# Candidate notes: a helical minibinder against a methyltransferase

The target was a class I SAM-dependent methyltransferase from Klebsiella pneumoniae.

Target sequence: NYNISLMDLNKASLKTASARIGKARIRYEVQHNVFESYPEELHGKFDSISMYYLLHCLPGAMVDKGVVIKNVKAALTKDGILYGATILGDGVMHNSFSSKLMRIYNHKGIFSNMSDSEEGLKNGPFFALIRRHTTNTGAFYSFFEPRLNRIGIMPPILRPFSHFCIR

Starting binder, a minibinder: GRSLDDILEDVIDRLGHQHLAALLEYGQRLQAAPKDSPEFREILRQAREQIRRLREDLRRARVEGGDELIRTVRRYFRRIASR

Structure prediction before any mutation:
Amino acid sequence: NYNISLMDLNKASLKTASARIGKARIRYEVQHNVFESYPEELHGKFDSISMYYLLHCLPGAMVDKGVVIKNVKAALTKDGILYGATILGDGVMHNSFSSKLMRIYNHKGIFSNMSDSEEGLKNGPFFALIRRHTTNTGAFYSFFEPRLNRIGIMPPILRPFSHFCIR
Amino acid sequence: GRSLDDILEDVIDRLGHQHLAALLEYGQRLQAAPKDSPEFREILRQAREQIRRLREDLRRARVEGGDELIRTVRRYFRRIASR
């Protein structure tokens, strides 16, 4: 008793992901800019939201990305969680190869993560209980509510557990 | 010879960023996965496939320094796998 919703700015990516998951499991398929407020029908609907490898690609400094998290929070149920990962650019060690890619990608505008830091994430809505991985190939900040995944994925009898994958 | 920076810029300009961005992501995911787990092995398999596709595209486009880039990428993943 579990459904999945998808958000992406790219329609082709949504189609591909929807086909991989199986359309019978998809509740919402939303082409949307994460900087914009979500349609009201999505508010308070999701028990978990994932955001993997997105924040480092979003334009602006870490503070400018705060609205993205605010919009996610509006979509979460009362006890819902946000989890995911990002590539940090500040306060972390990158090896030679990843440092070169980070510099080039930021110069070309493919990444905008030079000010993305663990401290910035700890002051944002990601500060809940988080499994963290920091490596010399690029800081990896992972967050996850372990008890929800281990004990409570089973939905209440009256409604299914709802997950929102933001891409 | 060409610097690695010049090779990387050339690849991004001529082939797009998707190859190298995917490889960077796979490296990050490998660091997070328990070493030698089924998840680790699957991510590594996907990374090797991406390297093969990159090598094919480098040859087709006749990118100067493509072999050096492939060696660098393989070394990057070898270091992650040997941790």

Every structure and outcome below is a computer prediction, with binding judged from a model's own score for the interface; nothing was measured.

## Helices 1 and 2 at Ile104 and Phe111

The first candidate carried I12Y, L24R and Q31L. On binder helix 1, Ile12 had packed against target Ile104, Tyr105 and Lys108. On helix 2, Leu24 had sat against Ile87 and Phe111, and Gln31 against Thr135. The candidate ranked far lower, so the starting design remained the incumbent. The model could not place the new side chains reliably. One likely factor was L24R, which put a charge where a greasy side chain had met Ile87 and Phe111.

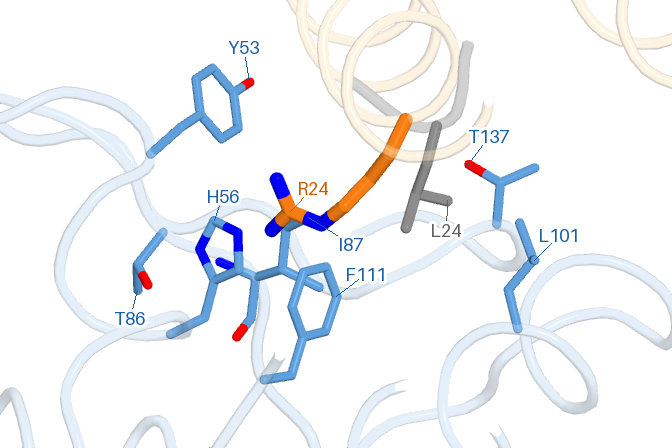
Close-up of L24R laid onto the earlier design's pose, with the old side chain gray, the new one orange and target residues, including Ile87 and Phe111, blue. Throughout, dashed lines are the polar contacts of just the one model drawn; the text counts only contacts that most of the models share.

Next came I12E, H17Q and Q31N, again on the starting design. Binder His17 had packed on Tyr105 and Ile110, and its backbone had hydrogen-bonded to Tyr105; Ile12 and Gln31 had the contacts already described. The trio was predicted to be tolerated, with no real change in rank, and the incumbent stayed. The binder shifted on the target. Glu12 now met Tyr105 and Ile110, while Gln17 hydrogen-bonded to His56 and the backbone of Tyr53 and packed on Cys57 and Phe111. Asn31 held no steady contact. Contacts gained and lost may simply have balanced.

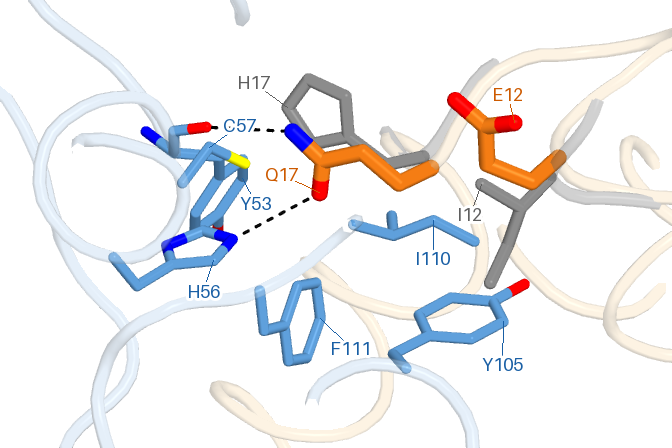
Close-up of H17Q and I12E, with the old binder laid onto the new pose, near target Tyr53, His56, Tyr105 and Phe111.

The third candidate combined L4W, A21I and L24N. Leu4, on helix 1, had packed on Lys100. Ala21, on helix 2, had packed on Tyr105 and hydrogen-bonded to it through its backbone, and Leu24 had covered Ile87 and Phe111. This set was predicted to be severely damaging, and the incumbent was kept. No dependable pose emerged. Polar Asn24 probably suited the hydrophobic Ile87 and Phe111 poorly, though the other two mutations may have contributed.

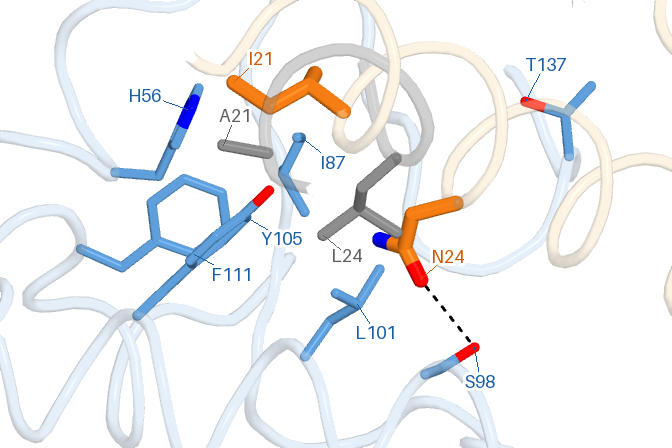
Close-up of L24N and A21I beside target Ile87, Leu101, Tyr105 and Phe111.

## From Lys100 across to Tyr53 and Phe97

D5W, Q28F and Y76K were then tried together. Asp5 had formed salt bridges with target Lys100 and Arg103. Gln28 had packed on Tyr53, Ile87, Gly138 and Phe140, and Tyr76, on helix 4, had rested against Asn95 and Phe97. The candidate ranked lower, and the incumbent stood. The new contacts could not be read with confidence. Losing the negative charge of Asp5 beside two basic residues may have been part of the cause.

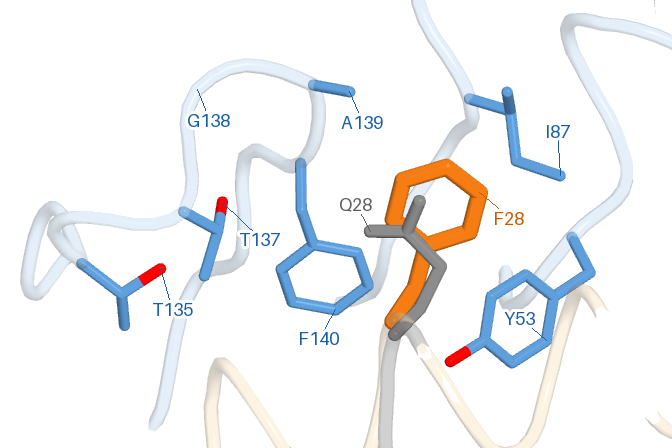
Close-up of Q28F among target Tyr53, Ile87, Gly138 and Phe140.

The following candidate held E9D, D13E, L24A and A32I. Glu9 had packed on Ile104 and paired with Lys108, and Asp13 had also paired with Lys108. Leu24 had lain on Ile87 and Phe111, and Ala32 on Phe140. Predicted binding weakened greatly, leaving the incumbent in place. The model was unsure of the new arrangement. L24A stripped away much of a hydrophobic side chain, a plausible contributor among four mutations.

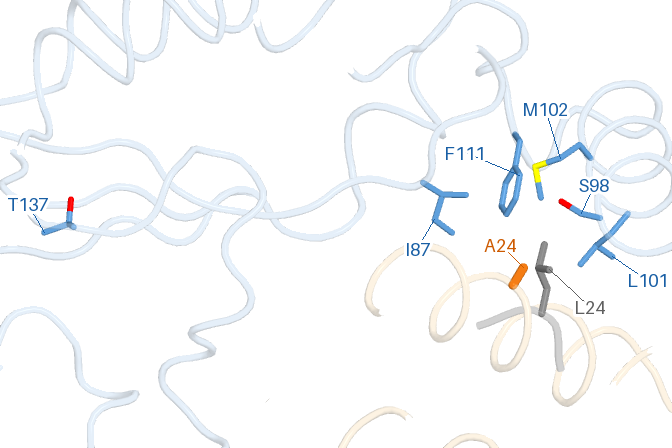
Close-up of L24A near target Ile87, Leu101 and Phe111.

L8E, I12M and R29F came next. Leu8 had packed on Lys100, Leu101 and Ile104, Ile12 on Ile104, Tyr105 and Lys108, and Arg29 on Tyr53. The rank hardly moved: the set was predicted to be tolerated, but not carried forward. In a shifted pose, Glu8 made only slight contact with Phe97, Lys100 and Leu101, Met12 kept Ile104 and Tyr105, and Phe29 packed on Tyr53 and Tyr141. The aromatic contacts of Phe29 may have helped offset what Glu8 gave up.

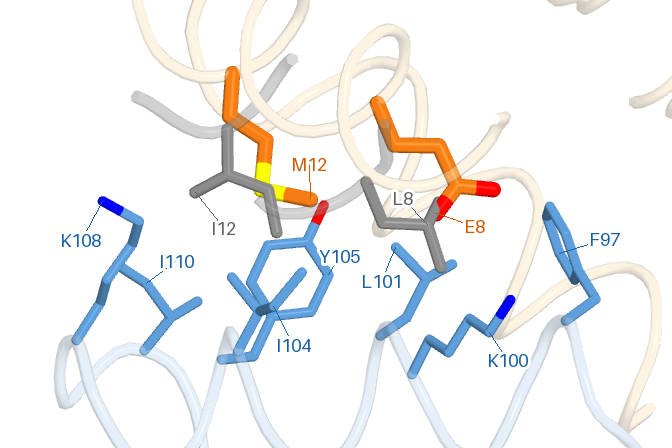
Close-up of I12M and L8E near target Lys100, Leu101, Ile104 and Tyr105.

Another candidate brought D13W, Q28L and L69Y. Asp13 had its salt bridge with Lys108, Gln28 its packing around Tyr53 and Phe140, and Leu69, on helix 4, only a glancing contact with Phe97. It ranked far lower and was set aside. No trustworthy contacts were predicted for the new residues. Trp13 could not replace the charge pairing with Lys108, which may explain part of the drop.

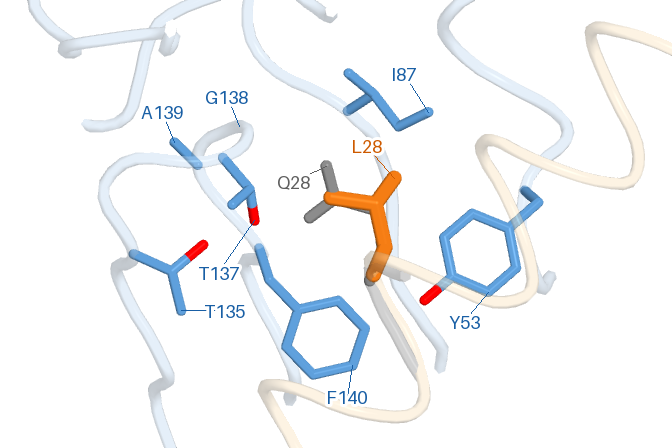
Close-up of Q28L laid onto the earlier design's pose, near target Tyr53, Ile87, Gly138 and Phe140.

## Helix 2 at Thr135, helix 1 at Lys100

Q31E, E56R and A81V were tested on the same starting design. Gln31 had packed on Thr135, while Glu56 on helix 3 and Ala81 on helix 4 had no steady contact with the target. This combination ranked higher and became the new incumbent. Glu31 now only brushed Leu148, and Arg56 and Val81 still made no steady contact. The contacts do not explain the gain.

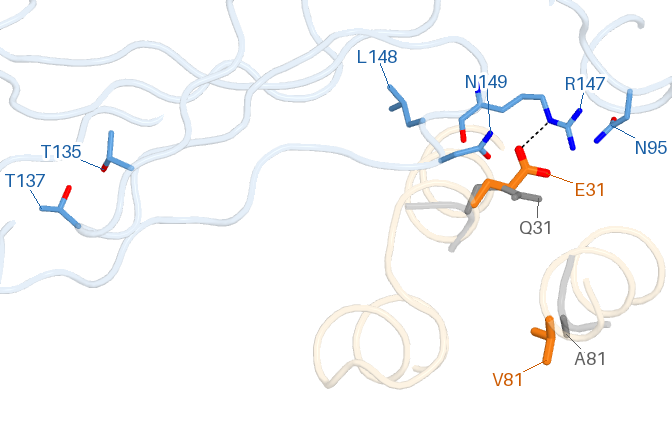
Close-up of Q31E and A81V near target Thr135, Thr137 and Leu148.

On that new incumbent, L4A, E9D and L20V were introduced. Leu4 had packed on Lys100, Glu9 had packed on Ile104 and paired with Lys108, and Leu20, on helix 2, had packed on Leu101. The candidate was predicted to weaken binding greatly, and the incumbent held. Its pose was not reliable. All three side chains became smaller, so lost reach or packing is a reasonable suspicion.

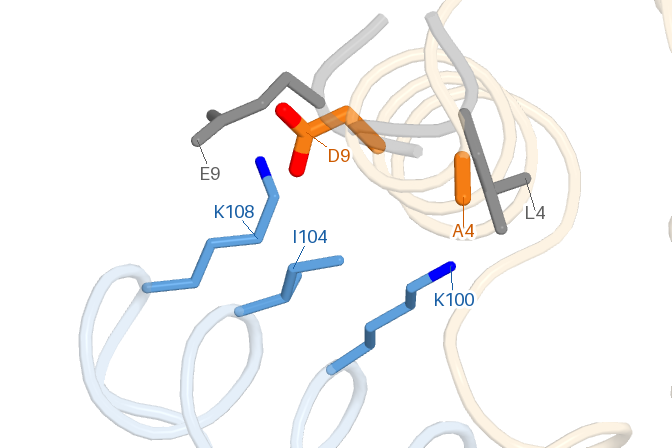
Close-up of E9D and L4A near target Lys100, Ile104 and Lys108.

L8M, R29Q and Q50D followed. Leu8 had packed on Lys100, Leu101 and Ile104, Arg29 on Tyr53, and Gln50, on helix 3, on nothing steady. The set was predicted to be advantageous and replaced the incumbent. Met8 kept all three of Leu8's contacts and added Phe97; Gln29 still packed on Tyr53, and Asp50 stayed clear of the target. After a shift in pose, Gln28 hydrogen-bonded to Tyr53 and to the backbone of Thr86. Met8's wider hydrophobic contact may have helped, but the three mutations were not separated.

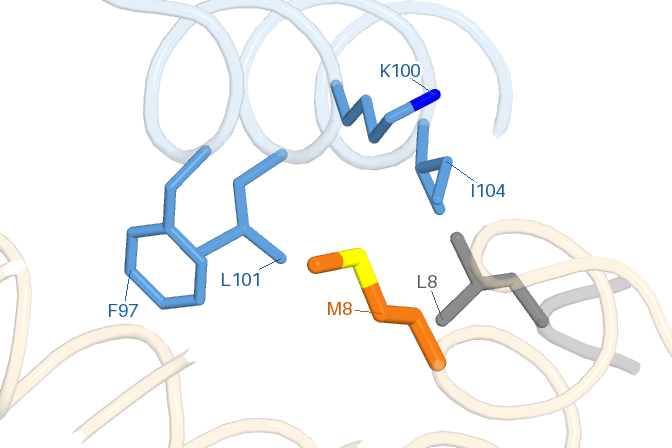
Close-up of L8M among target Phe97, Lys100, Leu101 and Ile104.

## Along helix 2, from Leu101 to Asn136

The next candidate changed E9S, L20E and E25N. In the incumbent, Glu9 packed on Ile104 and Lys108, Leu20 on Leu101, and Glu25 on Tyr53. It ranked far lower and was dropped. No firm pose was available to show what replaced those contacts. L20E set a charge against hydrophobic Leu101, a likely handicap.

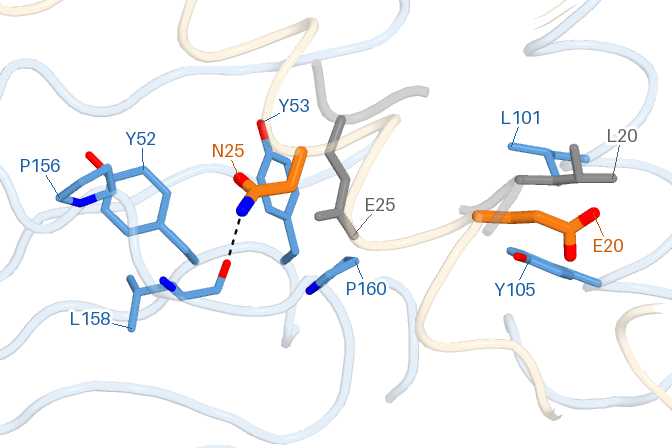
Close-up of E25N and L20E near target Tyr53, Leu101 and Tyr105.

A21V, E25Q, Y26R and E31L were made together. Ala21 packed on Tyr105 and held it with a backbone hydrogen bond; Glu25 packed on Tyr53; Tyr26 lightly touched Arg159. Glu31, by now settled on Thr135 and Asn136, hydrogen-bonded to both the side chain and the backbone of Asn136. The prediction was strongly damaging, and the incumbent remained. Here the pose was readable: Val21 kept its packing but not the hydrogen bond, Gln25 still met Tyr53, Arg26 had no steady contact, and Leu31 packed on Thr137. Leu31's nonpolar side chain could not keep the hydrogen bonds to Asn136, one probable cost.

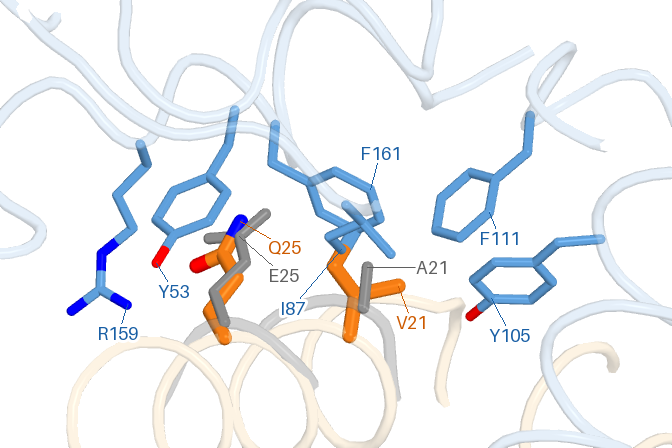
Close-up of E25Q and A21V near target Tyr53, Tyr105 and Arg159.

E25D, E31R and V73I formed another set. Glu25 packed on Tyr53, Glu31 made its contacts with Thr135 and Asn136, and Val73, on helix 4, packed on Phe97. Predicted binding again fell sharply, and the incumbent was retained. The replacements could not be placed with confidence. Reversing the charge at position 31 may have contributed.

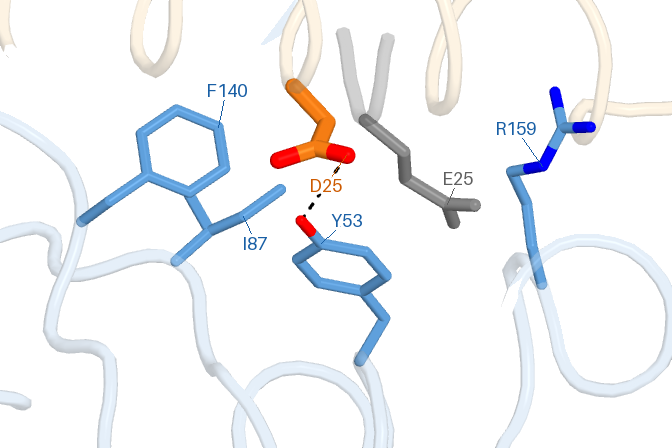
Close-up of E25D near target Tyr53, Phe140 and Arg159.

## Met8, the Tyr53 side and Phe97

M8F, Q28F, Q29E and V73A were then combined. Met8 packed on Phe97, Lys100, Leu101 and Ile104. Gln28 packed on Tyr53, Thr135 and Phe140 and hydrogen-bonded to Tyr53 and the backbone of Thr86. Gln29 packed on Tyr53, and Val73 on Phe97. The candidate ranked level with the incumbent, which was kept. Phe8 held the same four residues. Phe28 exchanged its hydrogen bonds for packing on Ile87, Ala139 and Phe140, Glu29 hydrogen-bonded to Tyr53 and paired with Arg159, and Ala73 barely reached Phe97. The new charge pairing may have compensated for losses elsewhere.

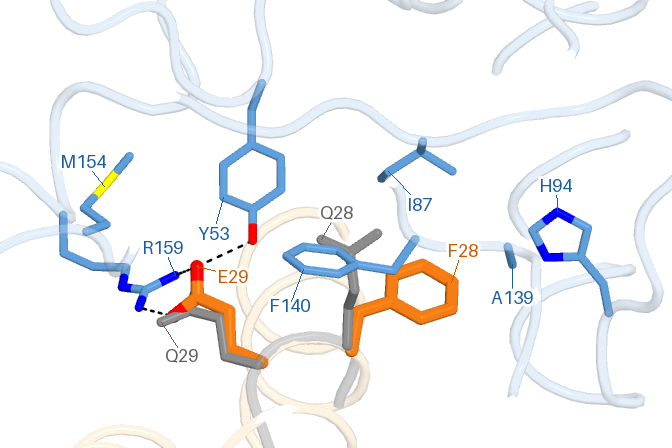
Close-up of Q28F and Q29E near target Tyr53, Ile87, Phe140 and Arg159.

L23V, F40A, T72S and R75E came next. Leu23 on helix 2, Phe40 on helix 3 and Arg75 on helix 4 had no steady target contact, and Thr72 only grazed Phe97. This candidate was predicted to strengthen binding and became the incumbent. Val23 and Ser72 both packed on Phe97, Leu24 gained Tyr105, and Ala40 and Glu75 remained without steady contact. Fuller cover of hydrophobic Phe97 may account for some of the gain.

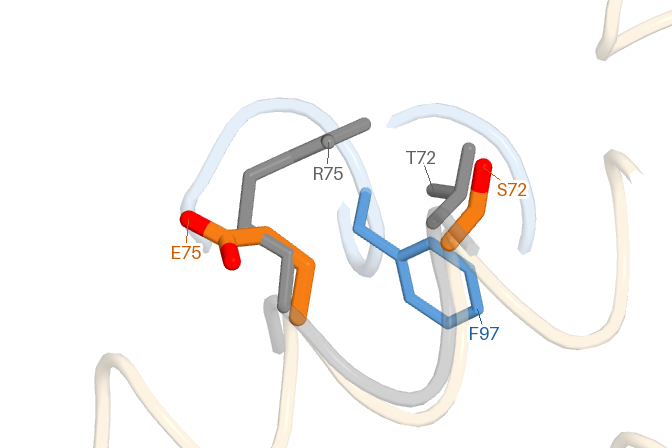
Close-up of T72S and R75E near target Phe97.

Then L20M, A21L and Q29G were tried. Leu20 packed on Leu101, Ala21 on Tyr105 with its backbone hydrogen bond, and Gln29 packed on Phe140 and hydrogen-bonded to Tyr53. The result was predicted to be highly damaging, so the incumbent was unchanged. Met20 kept Leu101, and Leu21 kept Tyr105 and added Phe111, yet Gly29 scarcely met Tyr53 or Phe140, and Gln28 lost its contacts with Tyr53. Glycine has no side chain to replace Gln29's interactions, which fits part of the loss.

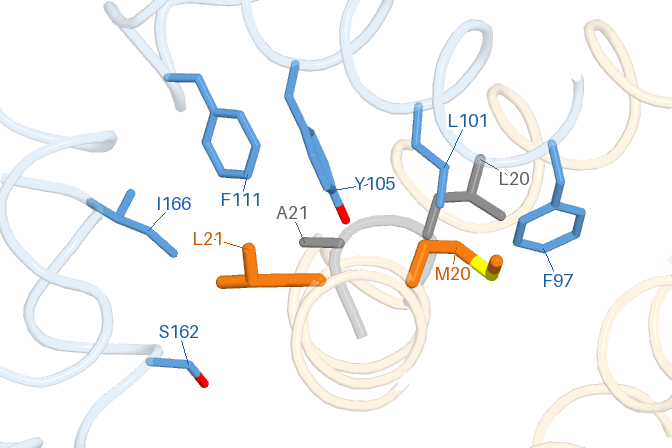
Close-up of A21L and L20M near target Leu101, Tyr105 and Phe111.

The best design overall was therefore the incumbent carrying L23V, F40A, T72S and R75E on top of the two earlier accepted sets. It ranked far higher than the starting design.

Final binder sequence: GRSLDDIMEDVIDRLGHQHLAAVLEYGQQLEAAPKDSPEAREILRQAREDIRRLRRDLRRARVEGGDELIRSVREYFRRIVSR

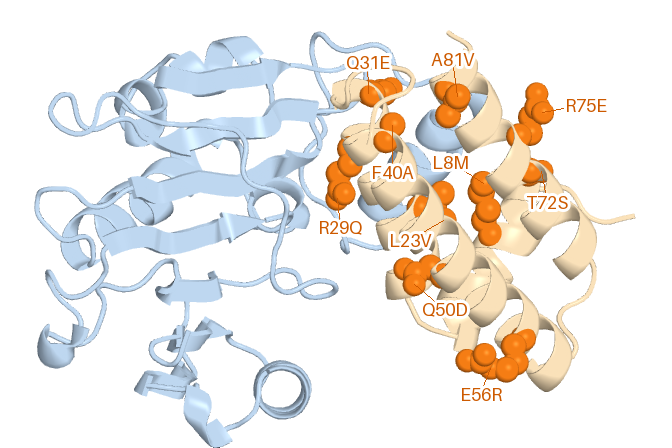
The whole final complex, with the target pale blue, the binder pale orange and the side chains that differ from the start shown as orange spheres.

## What this target wants from a binder

The predictions favor a helix 1 that sets acids against the target's basic residues: Asp5 at Lys100 and Arg103, and Asp13 at Lys108, with Glu9 close by. Even acid-for-acid swaps at 9 and 13 appeared only in candidates that fell. Position 8 favors a flexible hydrophobic such as Met, though Phe and Glu were tolerated in mixed sets. Position 12 also accepted Met or Glu.

Helix 2 carries the center. Leu20 and Leu24 suit the hydrophobic ground around Leu101, Ile87 and Phe111, and every substitution tried there came in a losing set. So did every larger residue at Ala21, which sits against Tyr105, and every change to Glu25, beside Tyr53. Polar Gln28 and Gln29 serve Tyr53 and Phe140; Phe28 gave mixed results, while Gly29 is best avoided. Glu31 is favored near Thr135 and Asn136, over Leu or Arg.

Phe97 favors modest side chains, Val23, Ser72 and Val73, with Tyr76 alongside. Because mutations always came in groups, these are leanings, not isolated effects.